# Fitting a minibinder to a patch of hydrocarbon and charge

A binder that covers a hydrophobic patch must also accommodate the charges around it. On this target, a Staphylococcus protein with a ribosomal protein eL8/eL30/eS12/Gadd45 domain, exposed leucine and phenylalanine side chains lay among arginines, lysines and an aspartate. The structures and binding changes described here were computed predictions, not experimental observations.

Target sequence: MTKEKIFNFLGLAMRARKVKAGESVLLTEIKKQNVKLVILASDASENSIKNIQNKCETYHVPFRIFGTRAELGQSLGKAKRVNVGVTDSGFAKKLKAMIDEYCKE

Starting binder, 87 residues: PSGEERRKEIEELRMLKNMSAALMEAPDDPKYNREKMVQGVMLYFDFSREDGERAVDAFLDAANKGESEEAIYEAFKKVALEALARQ

Computed backbone of the complex, before any changes:
Amino acid sequence: MTKEKIFNFLGLAMRARKVKAGESVLLTEIKKQNVKLVILASDASENSIKNIQNKCETYHVPFRIFGTRAELGQSLGKAKRVNVGVTDSGFAKKLKAMIDEYCKE
Amino acid sequence: PSGEERRKEIEELRMLKNMSAALMEAPDDPKYNREKMVQGVMLYFDFSREDGERAVDAFLDAANKGESEEAIYEAFKKVALEALARQ
């Protein structure tokens, strides 16, 4: 499993309109149960990670720390400062499995 | 069909619509993007390379003939459902 494969698949999910980005939008969509996986940038602040992580736990949304803000932004055609939520269960399930496999290598 | 079988069919149709929509948003030059389409279809549906290529080529063949979006979706769906039935 490579980072490039994961980012390419995340980009496909974005083209399917199944990705939300930005902390404010994400927290709102987590509460609504519209988010099936949260991907947190590895270079986000500890406070930001903890805040989003707590919301994910409260609303039973899986999350993973993967990629930098620059890498996530590039995969989505956006600038830095990207925490993302995947809103489709099919994309979310596969992305979670891909990230987990990458992290074991 | 059972309730579980109906839920599986509904989920498969939802996934087929999602992937077809993503493929329709492909860049202007499908030659540069065919491999990425095949990899995406393989990952999303757990398809073999052969089944991924067959499904993407059904999509591209219909698109290159200038068929409607509905006809392109139906061409993709037919091939993808055959592959899903073999799983």

The binder presented two helices and neighboring loops. Its Met19, Ala22, Leu43 and Tyr44 covered the target's nonpolar surface, while its Arg14, Asn18 and Asp46 made polar contacts. Each mutant was built from, and compared with, the current lead, initially this starting design.

## Tyr32→Phe and Gln39→Glu

Neither Tyr32, in a binder loop, nor Gln39, in helix 2, had a lasting contact with the target. Predicted affinity rose when both were changed, and this mutant became the current lead.

Phe32 settled against target Leu12 and Arg15, and binder Lys36 gained a salt bridge to target Glu4, while Glu39 found no partner. Losing the hydroxyl may have suited the ring to this hydrocarbon surface, but the changes were not separated.

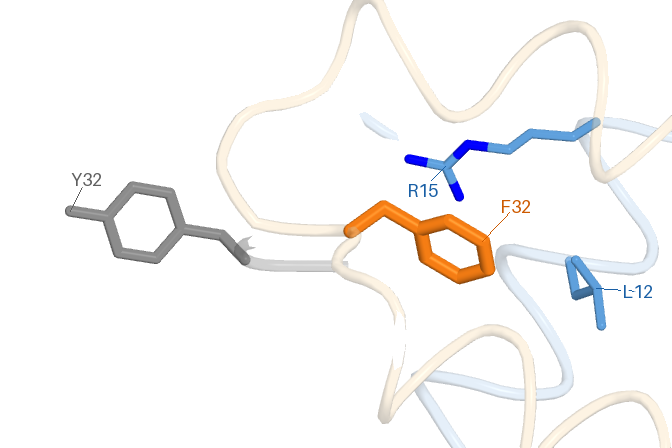
Tyr32→Phe beside target Leu12 and Arg15, with the old binder overlaid on the new pose (old side chain gray, new orange, target residues blue). Only one of the repeated predictions is pictured each time, with dashes for its possible hydrogen bonds; the description keeps to bonds found in a majority of the models.

## Ala21→Met

Ala21, in helix 1, only brushed target Arg15. With methionine there, predicted affinity was essentially unchanged, so the lead stayed. Met21 reached target Ala16 and Arg17, but the added contact brought no evident benefit.

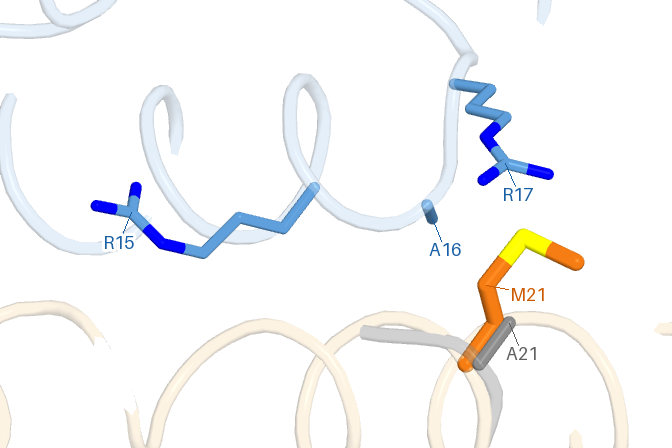
Ala21→Met with target Arg15, Ala16 and Arg17.

## Ala26→Glu

Loop residue Ala26 also grazed target Arg15. The glutamate mutant outperformed the lead in silico and replaced it.

Glu26 itself remained peripheral, but the backbones of binder Ala22 and Glu25 now hydrogen-bonded to Arg15, while the Lys36 salt bridge disappeared. A nearby negative charge may have helped position the arginine.

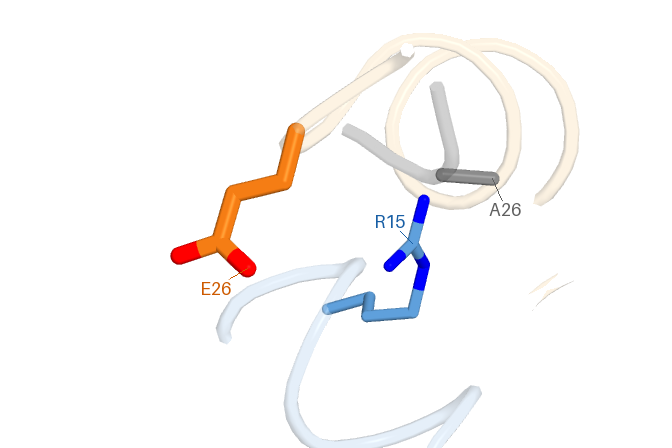
Ala26→Glu near target Arg15, with the old binder overlaid on the new pose.

## Leu23→Val and Glu39→Ser

Leu23, in helix 1, touched target Arg15 lightly, and Glu39 had no regular partner. Together, these changes were expected to reduce affinity sharply and were dropped.

Neither new residue engaged the target, and binder Leu43 lost contact with target Lys94. Valine's poorer fit in helices or the missing negative charge could have contributed.

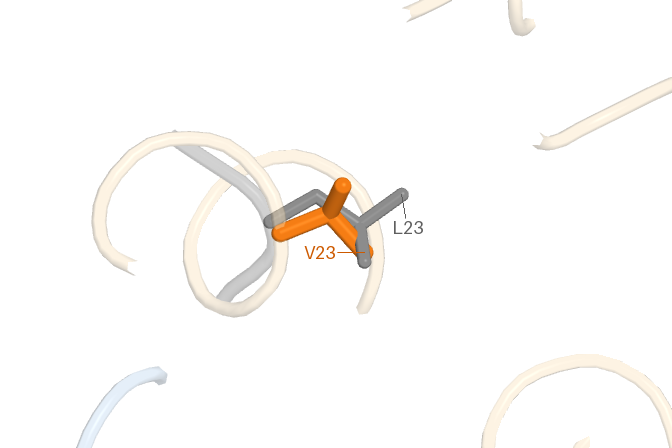
Leu23→Val, with no target residue close enough to draw.

## Asp46→Tyr

Asp46, in a binder loop, formed a salt bridge with target Lys94. Predicted affinity fell steeply with tyrosine, and the aspartate stayed. The ring lay against Lys94 but apparently could not make up for the lost charge pairing.

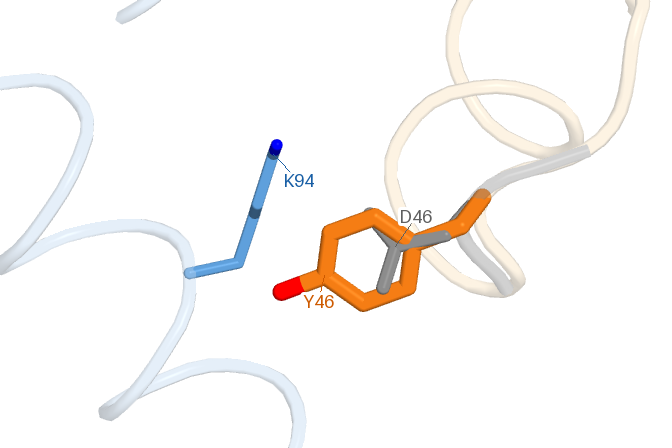
Asp46→Tyr beside target Lys94.

## Ala22→Glu

Ala22, in helix 1, nestled against target Leu12, Arg15 and Ala16. The predicted effect of glutamate was strongly negative, and it was rejected. No reliable pose emerged, probably because a larger, charged side chain suited this snug spot poorly.

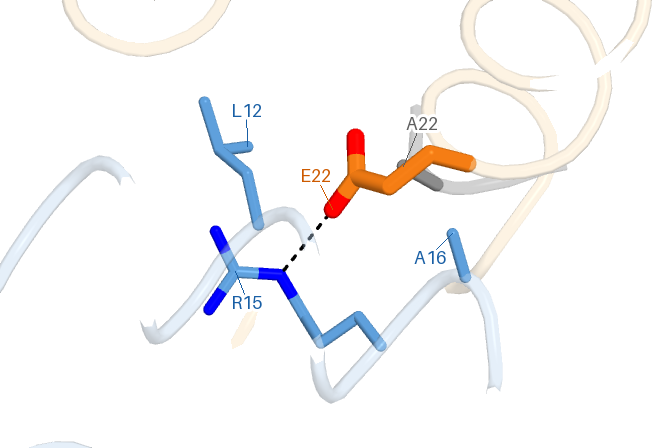
Ala22→Glu with target Leu12, Arg15 and Ala16.

## Gly40→Ala and Asp46→Asn

Gly40, in helix 2, skimmed target Phe9 and Leu12, while Asp46 paired with target Lys94. The double mutant underperformed badly in silico and was set aside.

Its placement was uncertain. An added methyl may have crowded the interface, and neutral asparagine could not preserve the salt bridge, so either change might have been responsible.

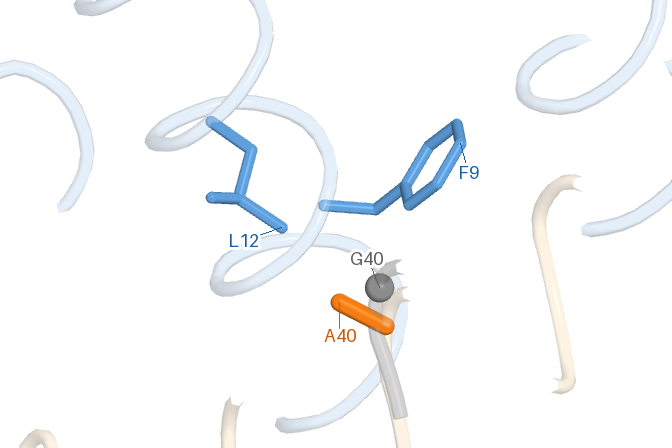
Gly40→Ala near target Phe9 and Leu12.

## Met19→Trp and Ala22→Ile

In helix 1, Met19 rested on target Phe91, and Ala22 against target Leu12, Arg15 and Ala16. Predicted affinity was much lower after these changes, and neither was kept. The complex could not be modelled with confidence, plausibly because one or both larger side chains overfilled the interface.

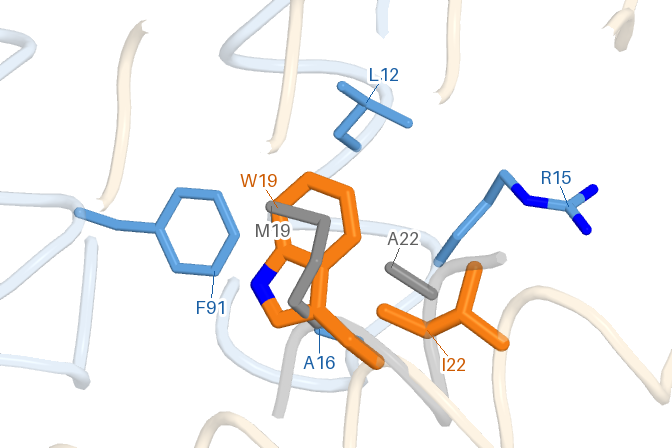
Met19→Trp and Ala22→Ile with target Leu12, Arg15, Ala16 and Phe91.

## Glu39→Lys

Binder Glu39 held no persistent contact with the target. Reversing its charge was expected to reduce affinity greatly, so glutamate remained.

No dependable binding mode was found, and the contacts offered no explanation. Repulsion from nearby target Lys5 was one possibility, consistent with glutamate featuring in an improved mutant and serine in a poorer one.

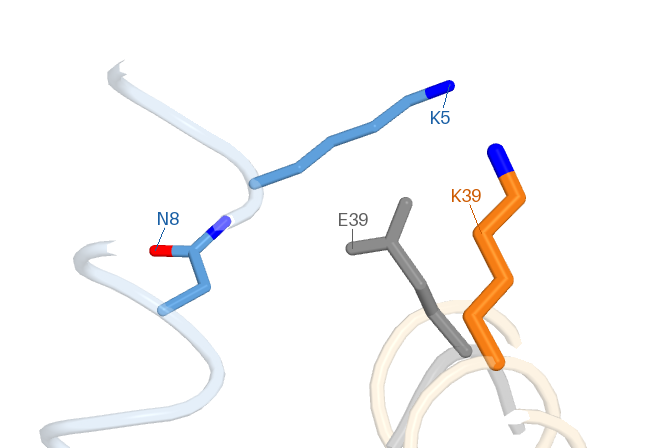
Glu39→Lys near target Lys5 and Asn8.

## Ala22→Leu

This change swapped the methyl facing target Leu12, Arg15 and Ala16 for a larger nonpolar group. Predicted affinity fell sharply, and alanine was retained.

The pose was again unresolved. Since glutamate, isoleucine and leucine all appeared in much poorer mutants, size was the likeliest common problem.

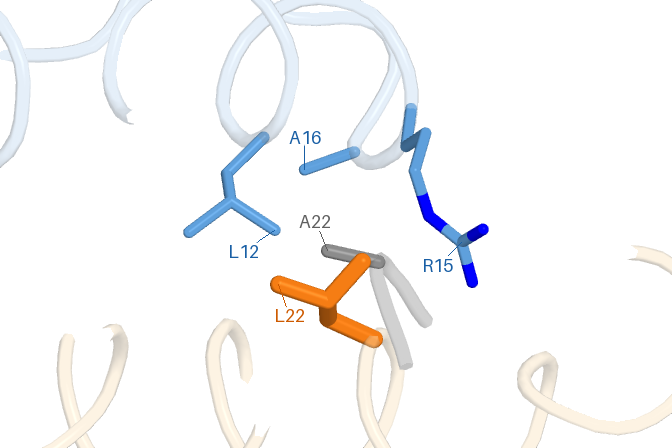
Ala22→Leu with target Leu12, Arg15 and Ala16.

## Met15→Lys and Ala21→Met

In helix 1, Met15 did not engage the target, and Ala21 made glancing contact with target Arg15. The pair's predicted effect was positive, making this mutant the current lead.

Met21 leaned on target Ala16, while Lys15 gained no contact. Met21 alone had been neutral in an earlier lead, hinting that Lys15 or the combination mattered, but lysine was never tested alone.

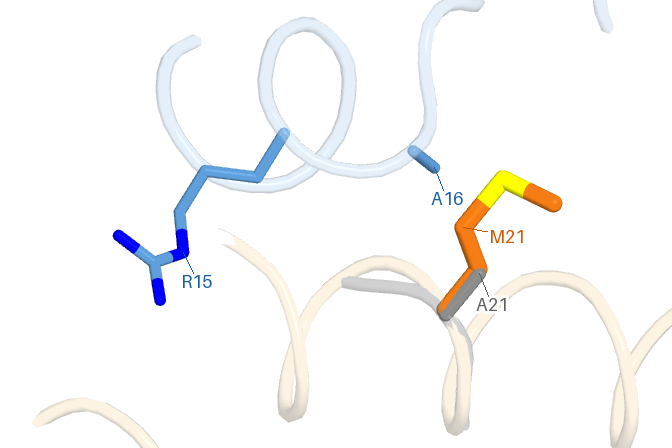
Ala21→Met with target Arg15 and Ala16.

## Arg6→Leu and Glu26→Ala

Arg6, in helix 1, had no target partner, and Glu26 sat at the fringe of target Arg15. Predicted affinity was lower for this mutant, which was discarded.

Leu6 made no lasting contact and Ala26 still grazed Arg15, but binder Ala22 lost its backbone hydrogen bond to that arginine. This fitted a supporting role for Glu26, although Leu6 may also have contributed.

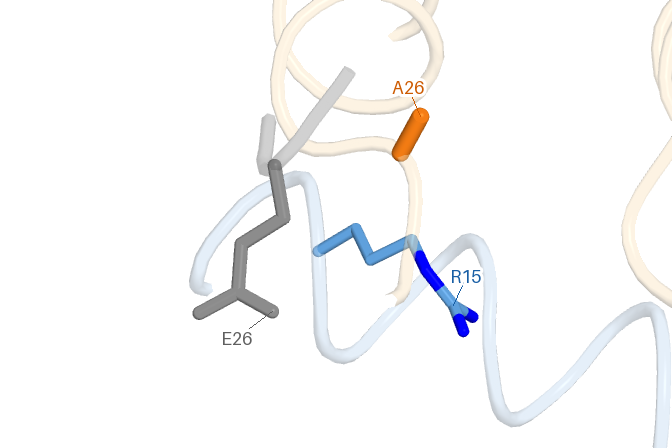
Glu26→Ala near target Arg15.

## Lys31→Arg

Lys31, in a binder loop, formed no stable target contact. Arginine performed about equally in silico and was not adopted. It hydrogen-bonded to the backbone of target Gln74, perhaps gaining little over bonding to water.

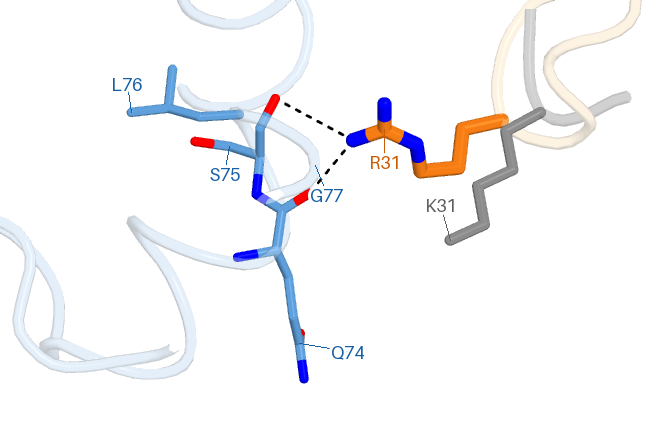
Lys31→Arg near target Gln74, Ser75, Leu76 and Gly77.

## Glu11→Ile

Glu11, in helix 1, made faint contact with target Ser89. The isoleucine mutant underperformed in silico, leaving the lead in place. Ile11 lost even that contact, and this polar edge may have suited a charged side chain better.

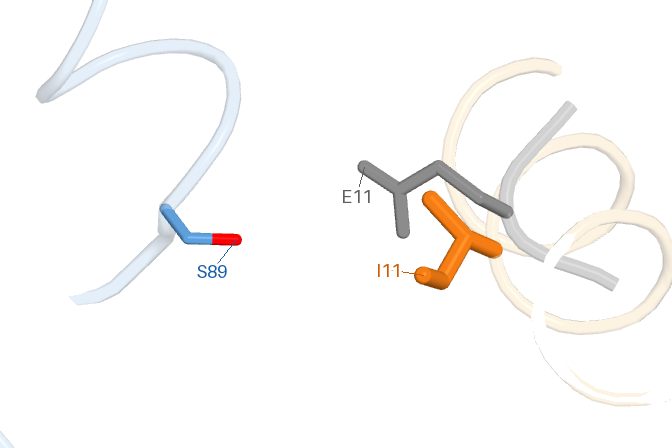
Glu11→Ile near target Ser89.

## Ala80→Val

Ala80 lay in helix 4, away from the target. Predicted affinity held roughly level with valine, which was not carried forward. Val80 was equally out of reach, which probably explained the neutral result.

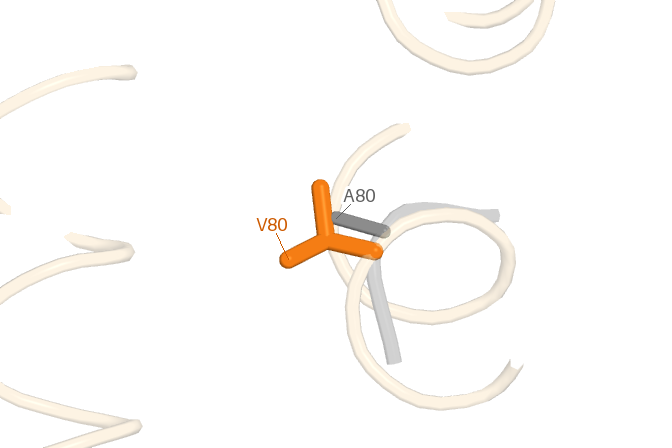
Ala80→Val, with no target residue within drawing range.

## Lys36→Gln and Tyr44→Lys

In helix 2, Lys36 lay along target Asn8. Tyr44 covered target Phe9, Gly90 and Phe91 and hydrogen-bonded to target Asp88. The predicted effect was strongly negative, and both changes were dropped.

No trustworthy pose remained. Trading an aromatic ring for a charge over nonpolar surface was a likely cause, though Gln36 could have shared the blame.

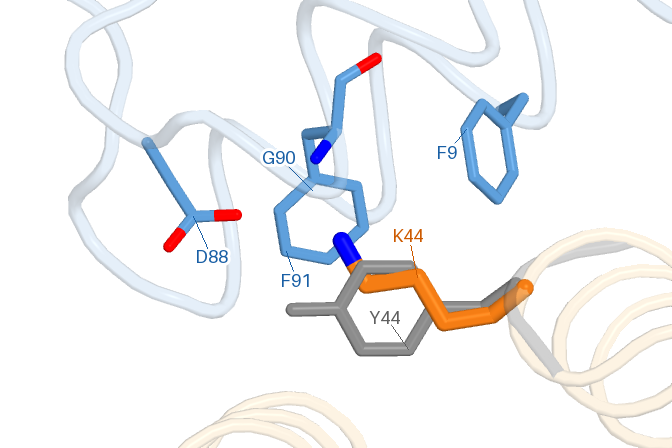
Tyr44→Lys with target Phe9, Asp88, Gly90 and Phe91, the mutant overlaid on the earlier design's pose.

## Arg14→Lys and Tyr44→Arg

Arg14, in helix 1, formed a salt bridge with target Asp88 and a hydrogen bond with target Ser89, while Tyr44 bridged Asp88 and the aromatic patch. This mutant underperformed by a wide margin in silico and was rejected.

It could not be placed reliably. Lysine may have failed to reproduce arginine's hydrogen bonds, and position 44 again lost its ring, but neither effect was isolated.

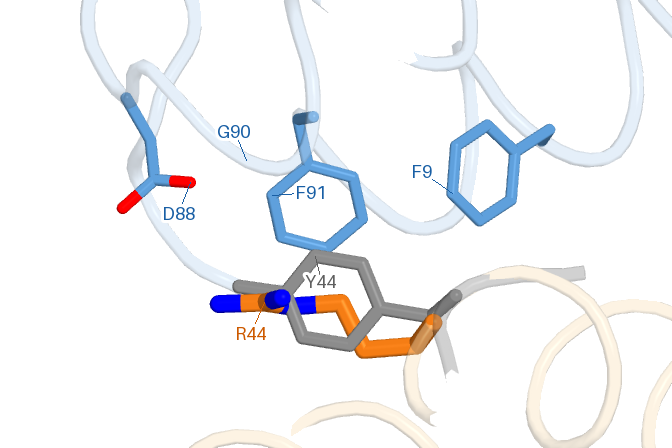
Tyr44→Arg with target Phe9, Asp88, Gly90 and Phe91.

## What this target wants

The best design carried Met15→Lys, Ala21→Met, Ala26→Glu, Tyr32→Phe and Gln39→Glu. Its predicted affinity was far higher than the starting binder's, and its interface was modelled confidently.

Final binder: PSGEERRKEIEELRKLKNMSMALMEEPDDPKFNREKMVEGVMLYFDFSREDGERAVDAFLDAANKGESEEAIYEAFKKVALEALARQ

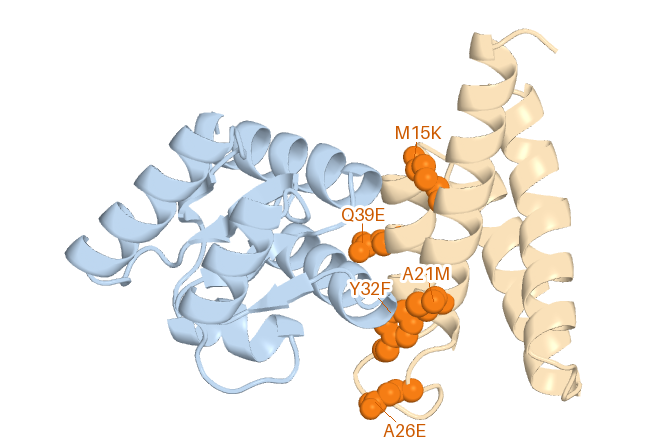
The final complex, with the target pale blue, the binder pale orange and the changed side chains as orange spheres.

The predictions favored a close-fitting nonpolar center. Binder Tyr44, Leu43 and Met19 covered the target's Phe9 and Phe91 patch, and Phe32 lay on target Leu12 and Arg15. Position 22 needed a small side chain, and glycine remained the safer choice at 40.

Around that center, the predictions favored complementary polar groups: binder Arg14 and Asn18 at target Asp88, and binder Asp46 at target Lys94. Binder Glu25 and Asp29 paired with target Arg17 and Arg15, respectively, and glutamates at binder positions 11, 26 and 39 appeared useful despite little direct contact.

The changes to avoid, by these predictions, were bulk at binder position 22, a positive charge at 39, loss of the acid at 46 and, less certainly, replacement of the ring at 44.